The target was a bacterial coiled coil domain-containing protein, with the sequence: MDKKEYEQKMEKRLHDMDVEIGRMNAKADAAGADVRAGYQKEIRYLRERRQALKAKLNELRSSGTDAWQDIKLGTEQAWNDLSRAVKSAWSKFR

Its site was a helical surface mixing charged side chains with small, mostly nonpolar ones. The starting binder was a 113-residue nanobody, numbered here sequentially rather than by an antibody scheme: QVQLQESGGGLVQAGGSLRLSCAASGNIFSFYVMGWYRQAPGKEREFVAAIEYDGTTYYADSVKGRFTISRDNAKNTVYLQMNSLKPEDTAVYYCASLNLGYWGQGTQVTVSS

Predicted starting complex, target first:
């Protein structure tokens, strides 16, 4: 997989997680006041992890071919962190 | 880059109706979960309604049965039909992309008694 293909794969992954976070946000905002605050705190945390992944993707896009392997490893870790956090959040709020 | 532009606000008598529009431009992925929020003077911004790309809707209890959110995905536009308006509905209404956390500029709705 070349660098451009990896970037495109990661952009799709980020988009899919943004959609999931948005669905959680809508559900949270429609919920009762006591439940809403917990959801909104969780959503803020997910958006911070999402921003960390976006920052890695931007670093990857601006890198040359010599440096991208190291950035790829950090990008995969940020993705795994975000993906696990989103799955955990959904399981808590069904 | 996402841009959200609200329109359709104005002055209306209690019991009347207004239809708000939100035109969205930029990355189409930004428009999967869209919503309306409102803020009255001296109050915190509150949720009004949201709609997913597939048409699934959510409403605040205070507007259920009176307001209807809808979307036209071909035009990247979201609507809020507001019926049976009350003075309590007076606020600046904001369109938002919930999947990205972006907000429009707002449109004033004033309901006179």
């Amino acid at each position: 997989m070349d660098k451009k293909e990896y970037e495109q794969k990661m952009e799709k992954r980020l988009h899919d997680m943004d959609v999931e976070i948005g669905r959680m946000n809508a559900k949270a905002d429609a919920a009762g006041a006591d439940v809403r605050a917990g959801y909104q705190k969780e959503i803020r945390y997910l958006r911070e992890r999402r921003q960390a992944l976006k920052a890695k993707l931007n670093e990857l896009r601006s890198s040359g071919t010599d440096a991208w392997q190291d950035i790829k490893l950090g990008t995969e870790q940020a993705w795994n962190d975000l993906s696990r956090a989103v799955k955990s959040a959904w399981s808590k709020f069904r | 880059q996402v841009q959200l532009q609200e329109s359709g606000g104005g002055l209306v008598q209690a019991g009347g109706s207004l239809r708000l529009s939100c035109a969205a431009s930029g990355n189409i992925f930004s428009f999967y979960v869209m919503g309306w929020y409102r803020q009255a003077p001296g109050k915190e911004r509150e949720f009004v309604a949201a709609i997913e790309y597939d048409g699934t809707t959510y409403y605040a209890d205070s507007v259920k049965g009176r307001f209807t959110i809808s979307r036209d995905n071909a035009k990247n536009t979201v609507y809020l039909q507001m019926n049976s308006l009350k003075p309590e509905d007076t606020a600046v209404y904001y369109c938002a992309s919930l999947n990205l956390g972006y907000w429009g500029q707002g449109t004033q709705v004033t309901v006179s008694s």

Every structure and outcome below came from a prediction, not an experiment.

At the start, the binder's CDR1 loop lay against target H15, V19, G22 and R23, and CDR2 against target R23, A26 and K27. CDR3 met target D18, N25, A26 and R47, while framework residues covered target D29 and A30. Each round made swaps in the best design so far, called the template. Residues belong to the binder unless marked as the target's.

Round 1 combined F29->I, Y58->N and L100->Y. F29 in CDR1 had rested on target H15, Y58 in CDR2 on target A26 and K27, and L100 in CDR3 on target D18. The set was notable for sharply impairing predicted binding, and it was dropped. No reliable pose emerged. Removing aromatic rings from separate parts of the interface may have cost too much packing, but no single swap could be blamed.

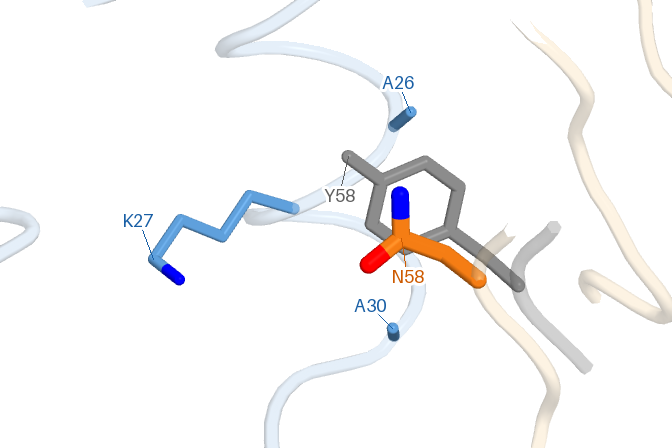
Y58->N beside target A26, K27 and A30, with the old side chain gray, the new one orange and target residues blue. Dashes in these pictures mark polar contacts in a single prediction; a bond that most other predictions lack is treated as absent in the text.

Round 2 made L100->F alone, at the leucine lying against target D18. After the swap, the binder was predicted to hold on more loosely than the template, which stayed. F100 kept that contact and reached target R50, and L98 gained a backbone hydrogen bond with target N25. These added contacts did not explain the loss.

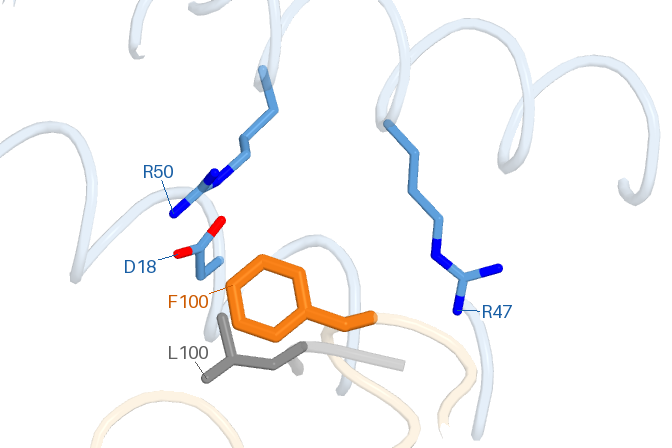
L100->F with target D18, R47 and R50.

Round 3 paired F29->L with L98->A. F29 had touched target H15, while L98 in CDR3 had covered target N25 and A26 and made a backbone hydrogen bond with target R47. The pair made for a looser binder in the prediction and was not kept. L29 had no lasting contact, A98 only grazed the target, and Y37 stopped packing against target D29. N99 gained contacts with target I21, G22 and R47, which apparently could not offset the lost nonpolar bulk.

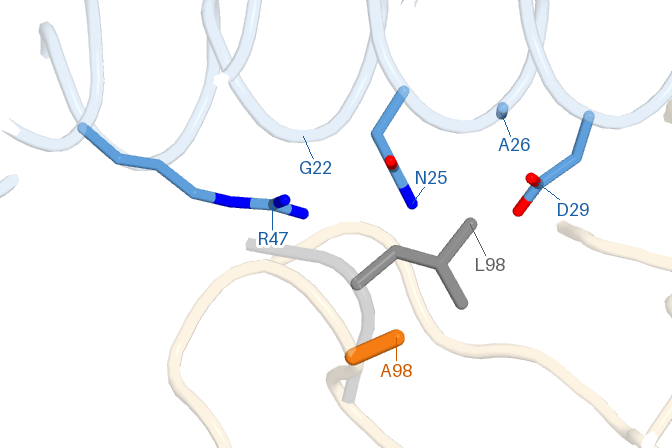
L98->A with target G22, N25, A26, D29 and R47.

Round 4 tried G101->S, at a CDR3 glycine that had only brushed target R47. On a quick pass, the swap seemed to help predicted binding, and the variant became the template. S101 settled against target R47, while L100 drew away from target D18. A small side chain probably gave the arginine something to lean on, and replacing glycine may also have steadied the loop.

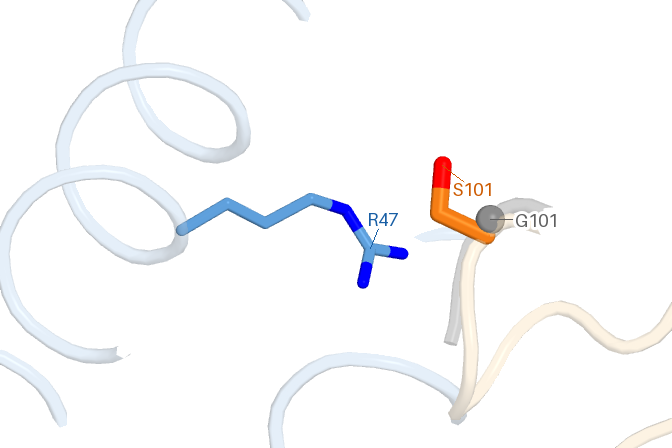
G101->S next to target R47.

Round 5 made E52->W in CDR2, where the glutamate had lain against target R23 and formed a salt bridge with it. Per the model, the swap probably impaired recognition severely, so E52 stayed. The binder could not be placed with confidence. Tryptophan cannot supply the negative charge that paired with the arginine, and its bulk may have crowded the helix as well.

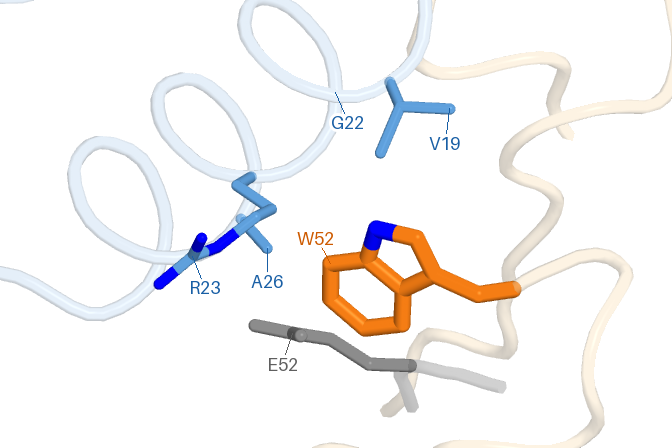
E52->W with target V19, G22, R23 and A26.

Round 6 changed CDR2 with A50->P, Y58->R and Y59->R. Y58 had spanned target A26, K27 and A30, while A50 and Y59 had skimmed target A26 and A30, respectively. The combination stood out for a steep fall in predicted binding and was discarded without a dependable pose. Proline may have distorted the strand, and the arginines may have been repelled by target R23 and K27.

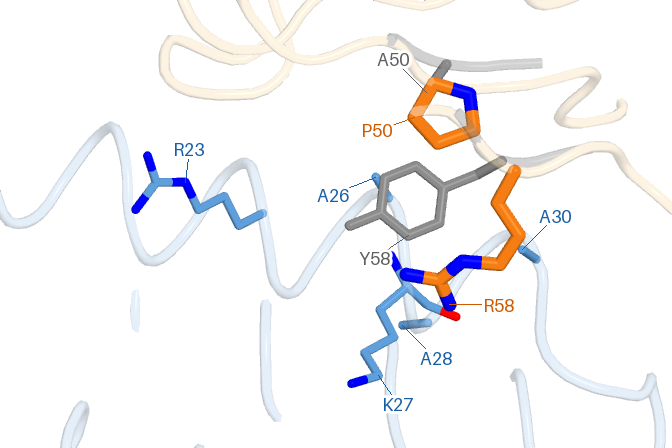
Y58->R and A50->P, overlaid on the earlier design's pose, with target R23, A26, K27 and A30.

Round 7 brought V33->P, Y59->W and L98->A. V33 in CDR1 had sat on target G22 and R23, Y59 near target A30, and L98 across target G22, N25 and A26. After these swaps, the modelled grip was looser than the template's, and they were set aside. P33 added target V19, and W59 remained peripheral. A98 lost target A26, and its backbone bond moved from target R47 to N25. Nearby CDR1 contacts shifted, and Y37 again lost its packing on target D29, suggesting that leucine at 98 helped seat the framework.

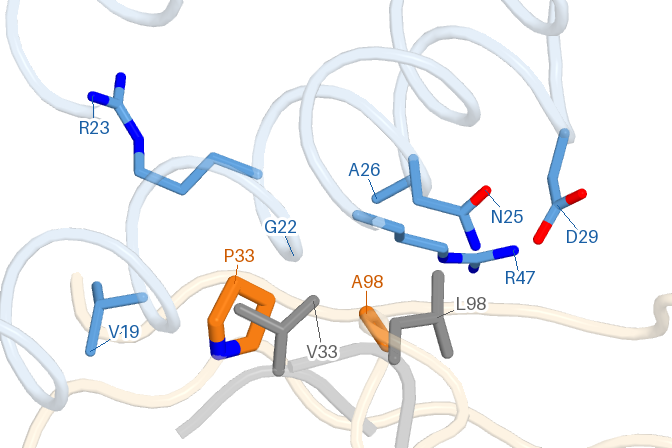
L98->A and V33->P with target V19, G22, R23, N25, A26 and R47.

Round 8 combined F29->Y, Y32->M and Y58->I. F29 had met target H15 through packing and a backbone hydrogen bond, Y32 had touched target V19, and Y58 had covered target A26, K27 and A30. The binder was predicted to be neither tighter nor looser, so the template stood. M32 and I58 kept their predecessors' partners, Y29 only grazed target H15, and S101 eased off target R47. Nonpolar surface seemed able to stand in for the rings at 32 and 58.

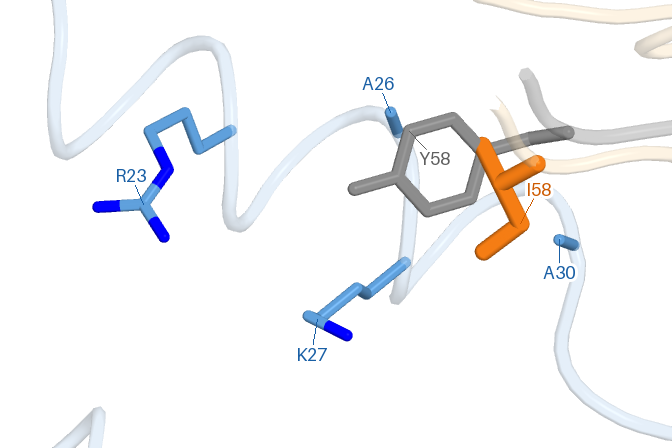
Y58->I with target R23, A26, K27 and A30.

Round 9 tried F29->L, Y58->N and N99->T. F29 had leaned on target H15, Y58 on target A26, K27 and A30, and N99 in CDR3 on target D18. At a glance, the set seemed to hurt predicted binding badly, and it was dropped with no trustworthy pose. Y58->N recurred from round 1, hinting that a short polar group suited the alanine-rich patch poorly, though it was never tested alone.

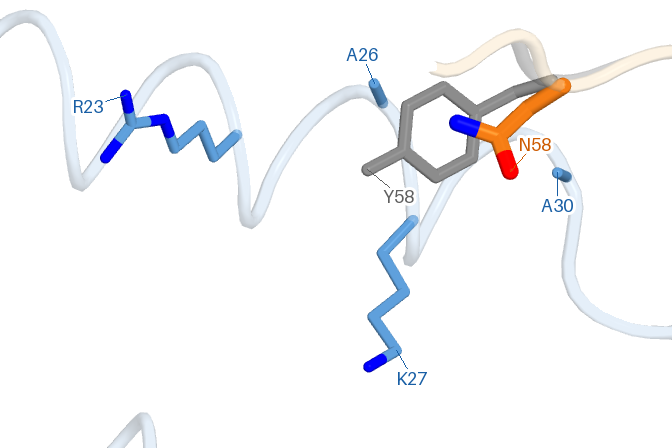
Y58->N, overlaid on the earlier design's pose, with target R23, A26, K27 and A30.

Round 10 paired Y58->W, over target A26, K27 and A30, with N99->D, against target D18. Per the model, recognition probably suffered greatly, and the template was unchanged. No pose was firm enough to read. Aspartate may have been repelled by target D18, or tryptophan may have been too large for its patch.

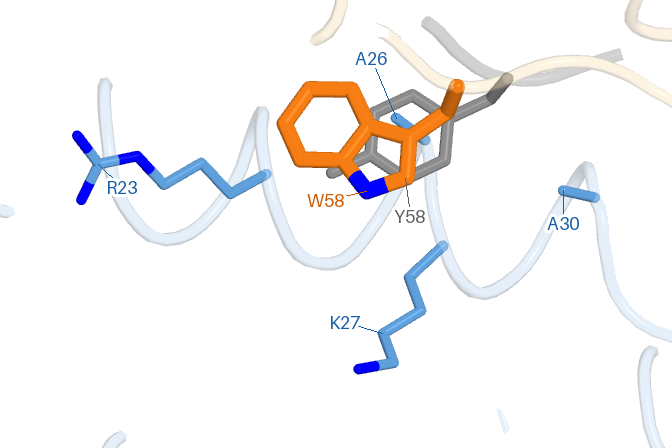
Y58->W with target R23, A26, K27 and A30.

Round 11 made N99->R alone, again replacing the asparagine beside target D18. The swap merited a note because it severely impaired predicted binding, and it was rejected. Although arginine could in principle pair with that aspartate, no convincing pose formed. The position probably lay too close to the helix for so long a side chain.

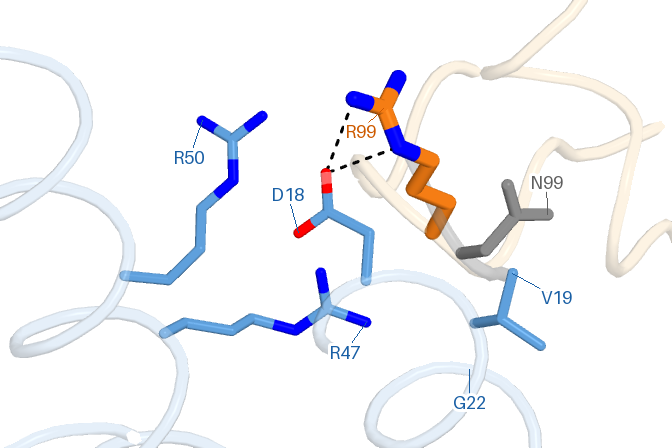
N99->R with target D18, V19, G22, R47 and R50.

Round 12 introduced F29->M, N99->S and S101->A, at residues that had touched target H15, D18 and R47, respectively. Afterward, the binder was expected to hold on about as tightly as the template, which was retained. M29 and A101 kept the same partners, and S99 lightly met target D18, V19, G22 and R47. This suggested that 99 could shrink and that the hydroxyl at 101 was dispensable.

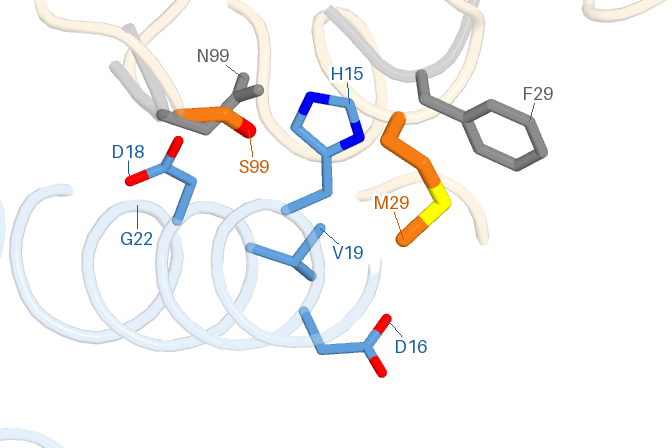
N99->S and F29->M with target H15, D18, V19 and G22.

Round 13 paired F29->W with S101->G, changing the residues against target H15 and R47. The computed result was a looser binder, and neither swap was kept. W29 packed against target H15 and hydrogen-bonded to it, but G101 scarcely reached target R47. Undoing round 4 was the likelier cause, although a cost from tryptophan could not be excluded.

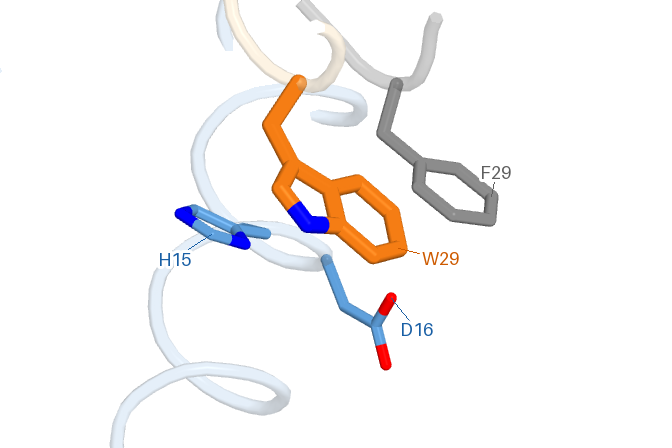
F29->W with target H15 and D16.

Round 14 combined Y59->P, L98->Q and N99->G. Y59 had skimmed target A30, L98 had covered target G22, N25 and A26, and N99 had touched target D18. On a quick read, the set seemed to hurt modelled binding, so the template stayed. Q98 kept most of leucine's contacts and hydrogen-bonded to target N25, while P59 and G99 made only glancing contact. Y58 came off target A30 and S101 off target R47, perhaps because proline and glycine altered the neighbouring backbone.

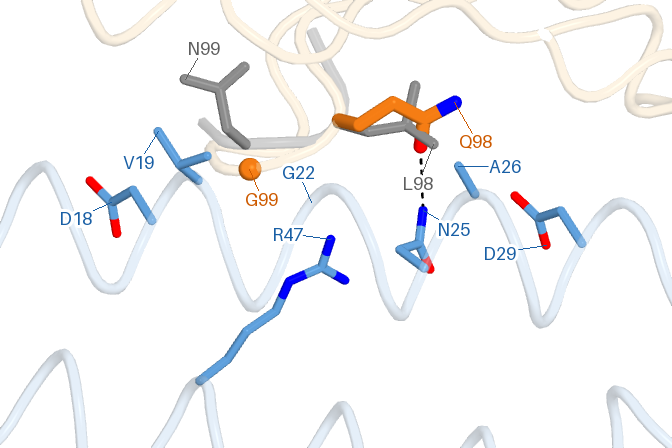
L98->Q and N99->G with target D18, G22, N25, A26 and R47.

Round 15 tried V33->Q, L98->Y and S101->T. V33 and L98 had shared the surface around target G22, and S101 had rested on target R47. Per the model, the swaps probably did great damage to recognition, and they were discarded. No reliable pose was found. A glycine lets a partner approach a helix closely, so larger residues at 33 and 98 may have held the binder off.

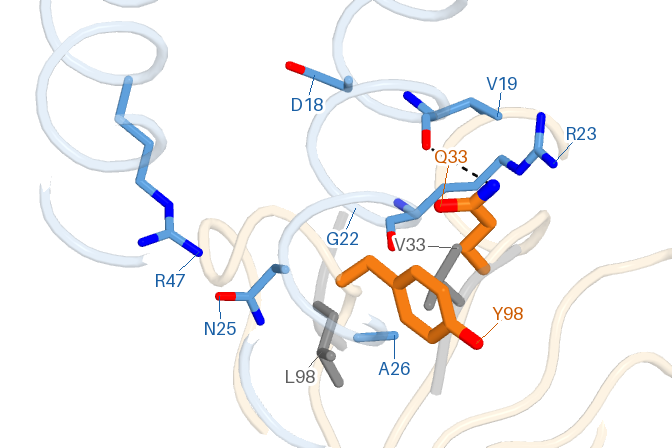
L98->Y and V33->Q with target G22, R23, N25, A26 and R47.

Round 16 paired N99->A with L100->V. N99 had lain against target D18, and L100 had only brushed target R47. The pair was worth a look because it improved predicted binding, and it entered the template. A99 lightly touched target D18, V19 and G22, and V100 had no lasting contact. F29 gained target V19, while L98 lost its packing on target N25 and S101 on target R47. Smaller residues may have let CDR3 sit more comfortably, but the contacts did not clearly explain the gain.

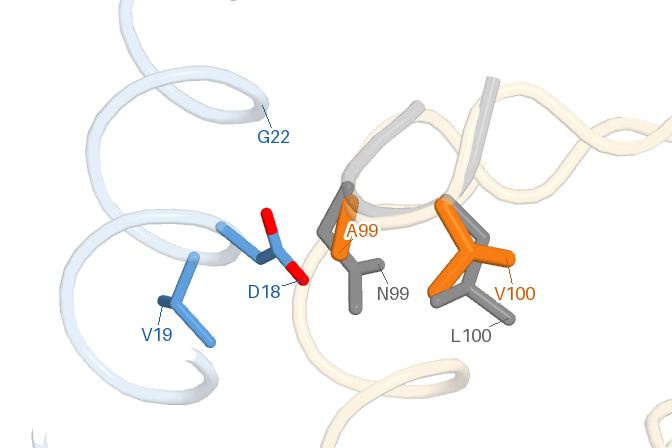
N99->A and L100->V with target D18, V19 and G22.

Round 17 made F29->A, V33->N and S101->E. F29 had covered target H15 and V19, V33 had sat on target G22 and R23, and S101 had grazed target R47. After the swaps, the predicted hold was far looser than the template's, and they were dropped. With no dependable pose, one plausible reading was that CDR1 had lost nonpolar packing that a glutamate near target R47 could not replace.

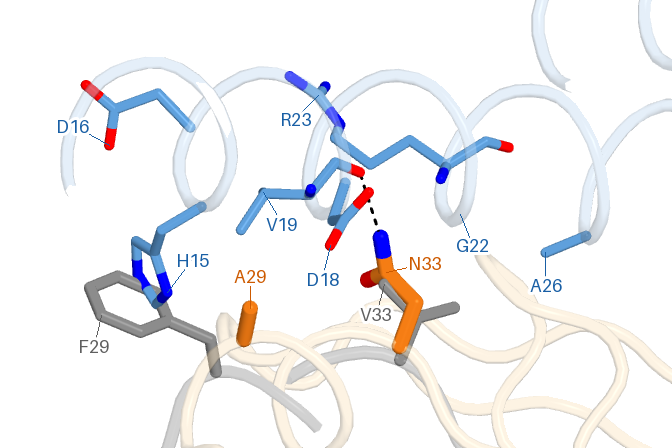
V33->N and F29->A with target H15, V19, G22 and R23.

Round 18 changed CDR1 with N27->Q, F29->Y and F31->I. F29 had rested on target H15 and V19, while N27 and F31 had no consistent partner. The set likely made a tighter binder, by the prediction, and became the template. Y29 packed against target H15 and hydrogen-bonded to it, Q27 brushed the same histidine, I31 stayed clear, and L98 regained target N25. The hydrogen bond may have helped, but F29->Y had also appeared in neutral round 8, so any benefit seemed to depend on its neighbours.

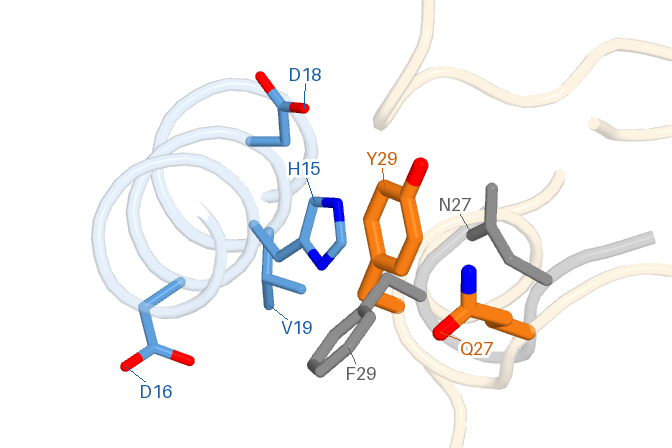
F29->Y and N27->Q with target H15, D16, D18 and V19.

That design was the best overall, carrying N27->Q, F29->Y, F31->I, N99->A, L100->V and G101->S. It had a confidently modelled interface and was predicted to bind far better than the start. Its sequence was: QVQLQESGGGLVQAGGSLRLSCAASGQIYSIYVMGWYRQAPGKEREFVAAIEYDGTTYYADSVKGRFTISRDNAKNTVYLQMNSLKPEDTAVYYCASLAVSYWGQGTQVTVSS

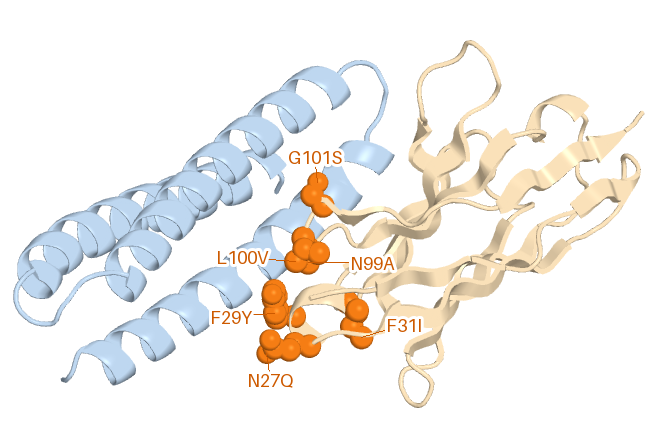
The whole final complex, with the target pale blue, the binder pale orange and side chains that differ from the start as orange spheres.

Overall, the predictions favored close nonpolar packing along the helix, supported by specific polar contacts. V33 and L98 covered the surface around target G22, with L98 also making a backbone bond to target R47, and E52 supplied a negative charge for target R23. Y32 on target V19 and Y58 on target A26, K27 and A30 extended the packing, with methionine and isoleucine, respectively, tolerated in combination. At one end, tyrosine or phenylalanine at 29 suited target H15. At the other, framework Y37 and F47 covered target D29 and A30, though neither was varied.

In CDR3, the predictions favored small residues: alanine at 99 together with valine at 100, and serine over glycine at 101. Single swaps argued against tryptophan at 52, arginine at 99 and phenylalanine at 100. Combined swaps argued, less certainly, against replacing L98, polar residues at 33, asparagine, arginine or tryptophan at 58, and prolines in or beside the interface.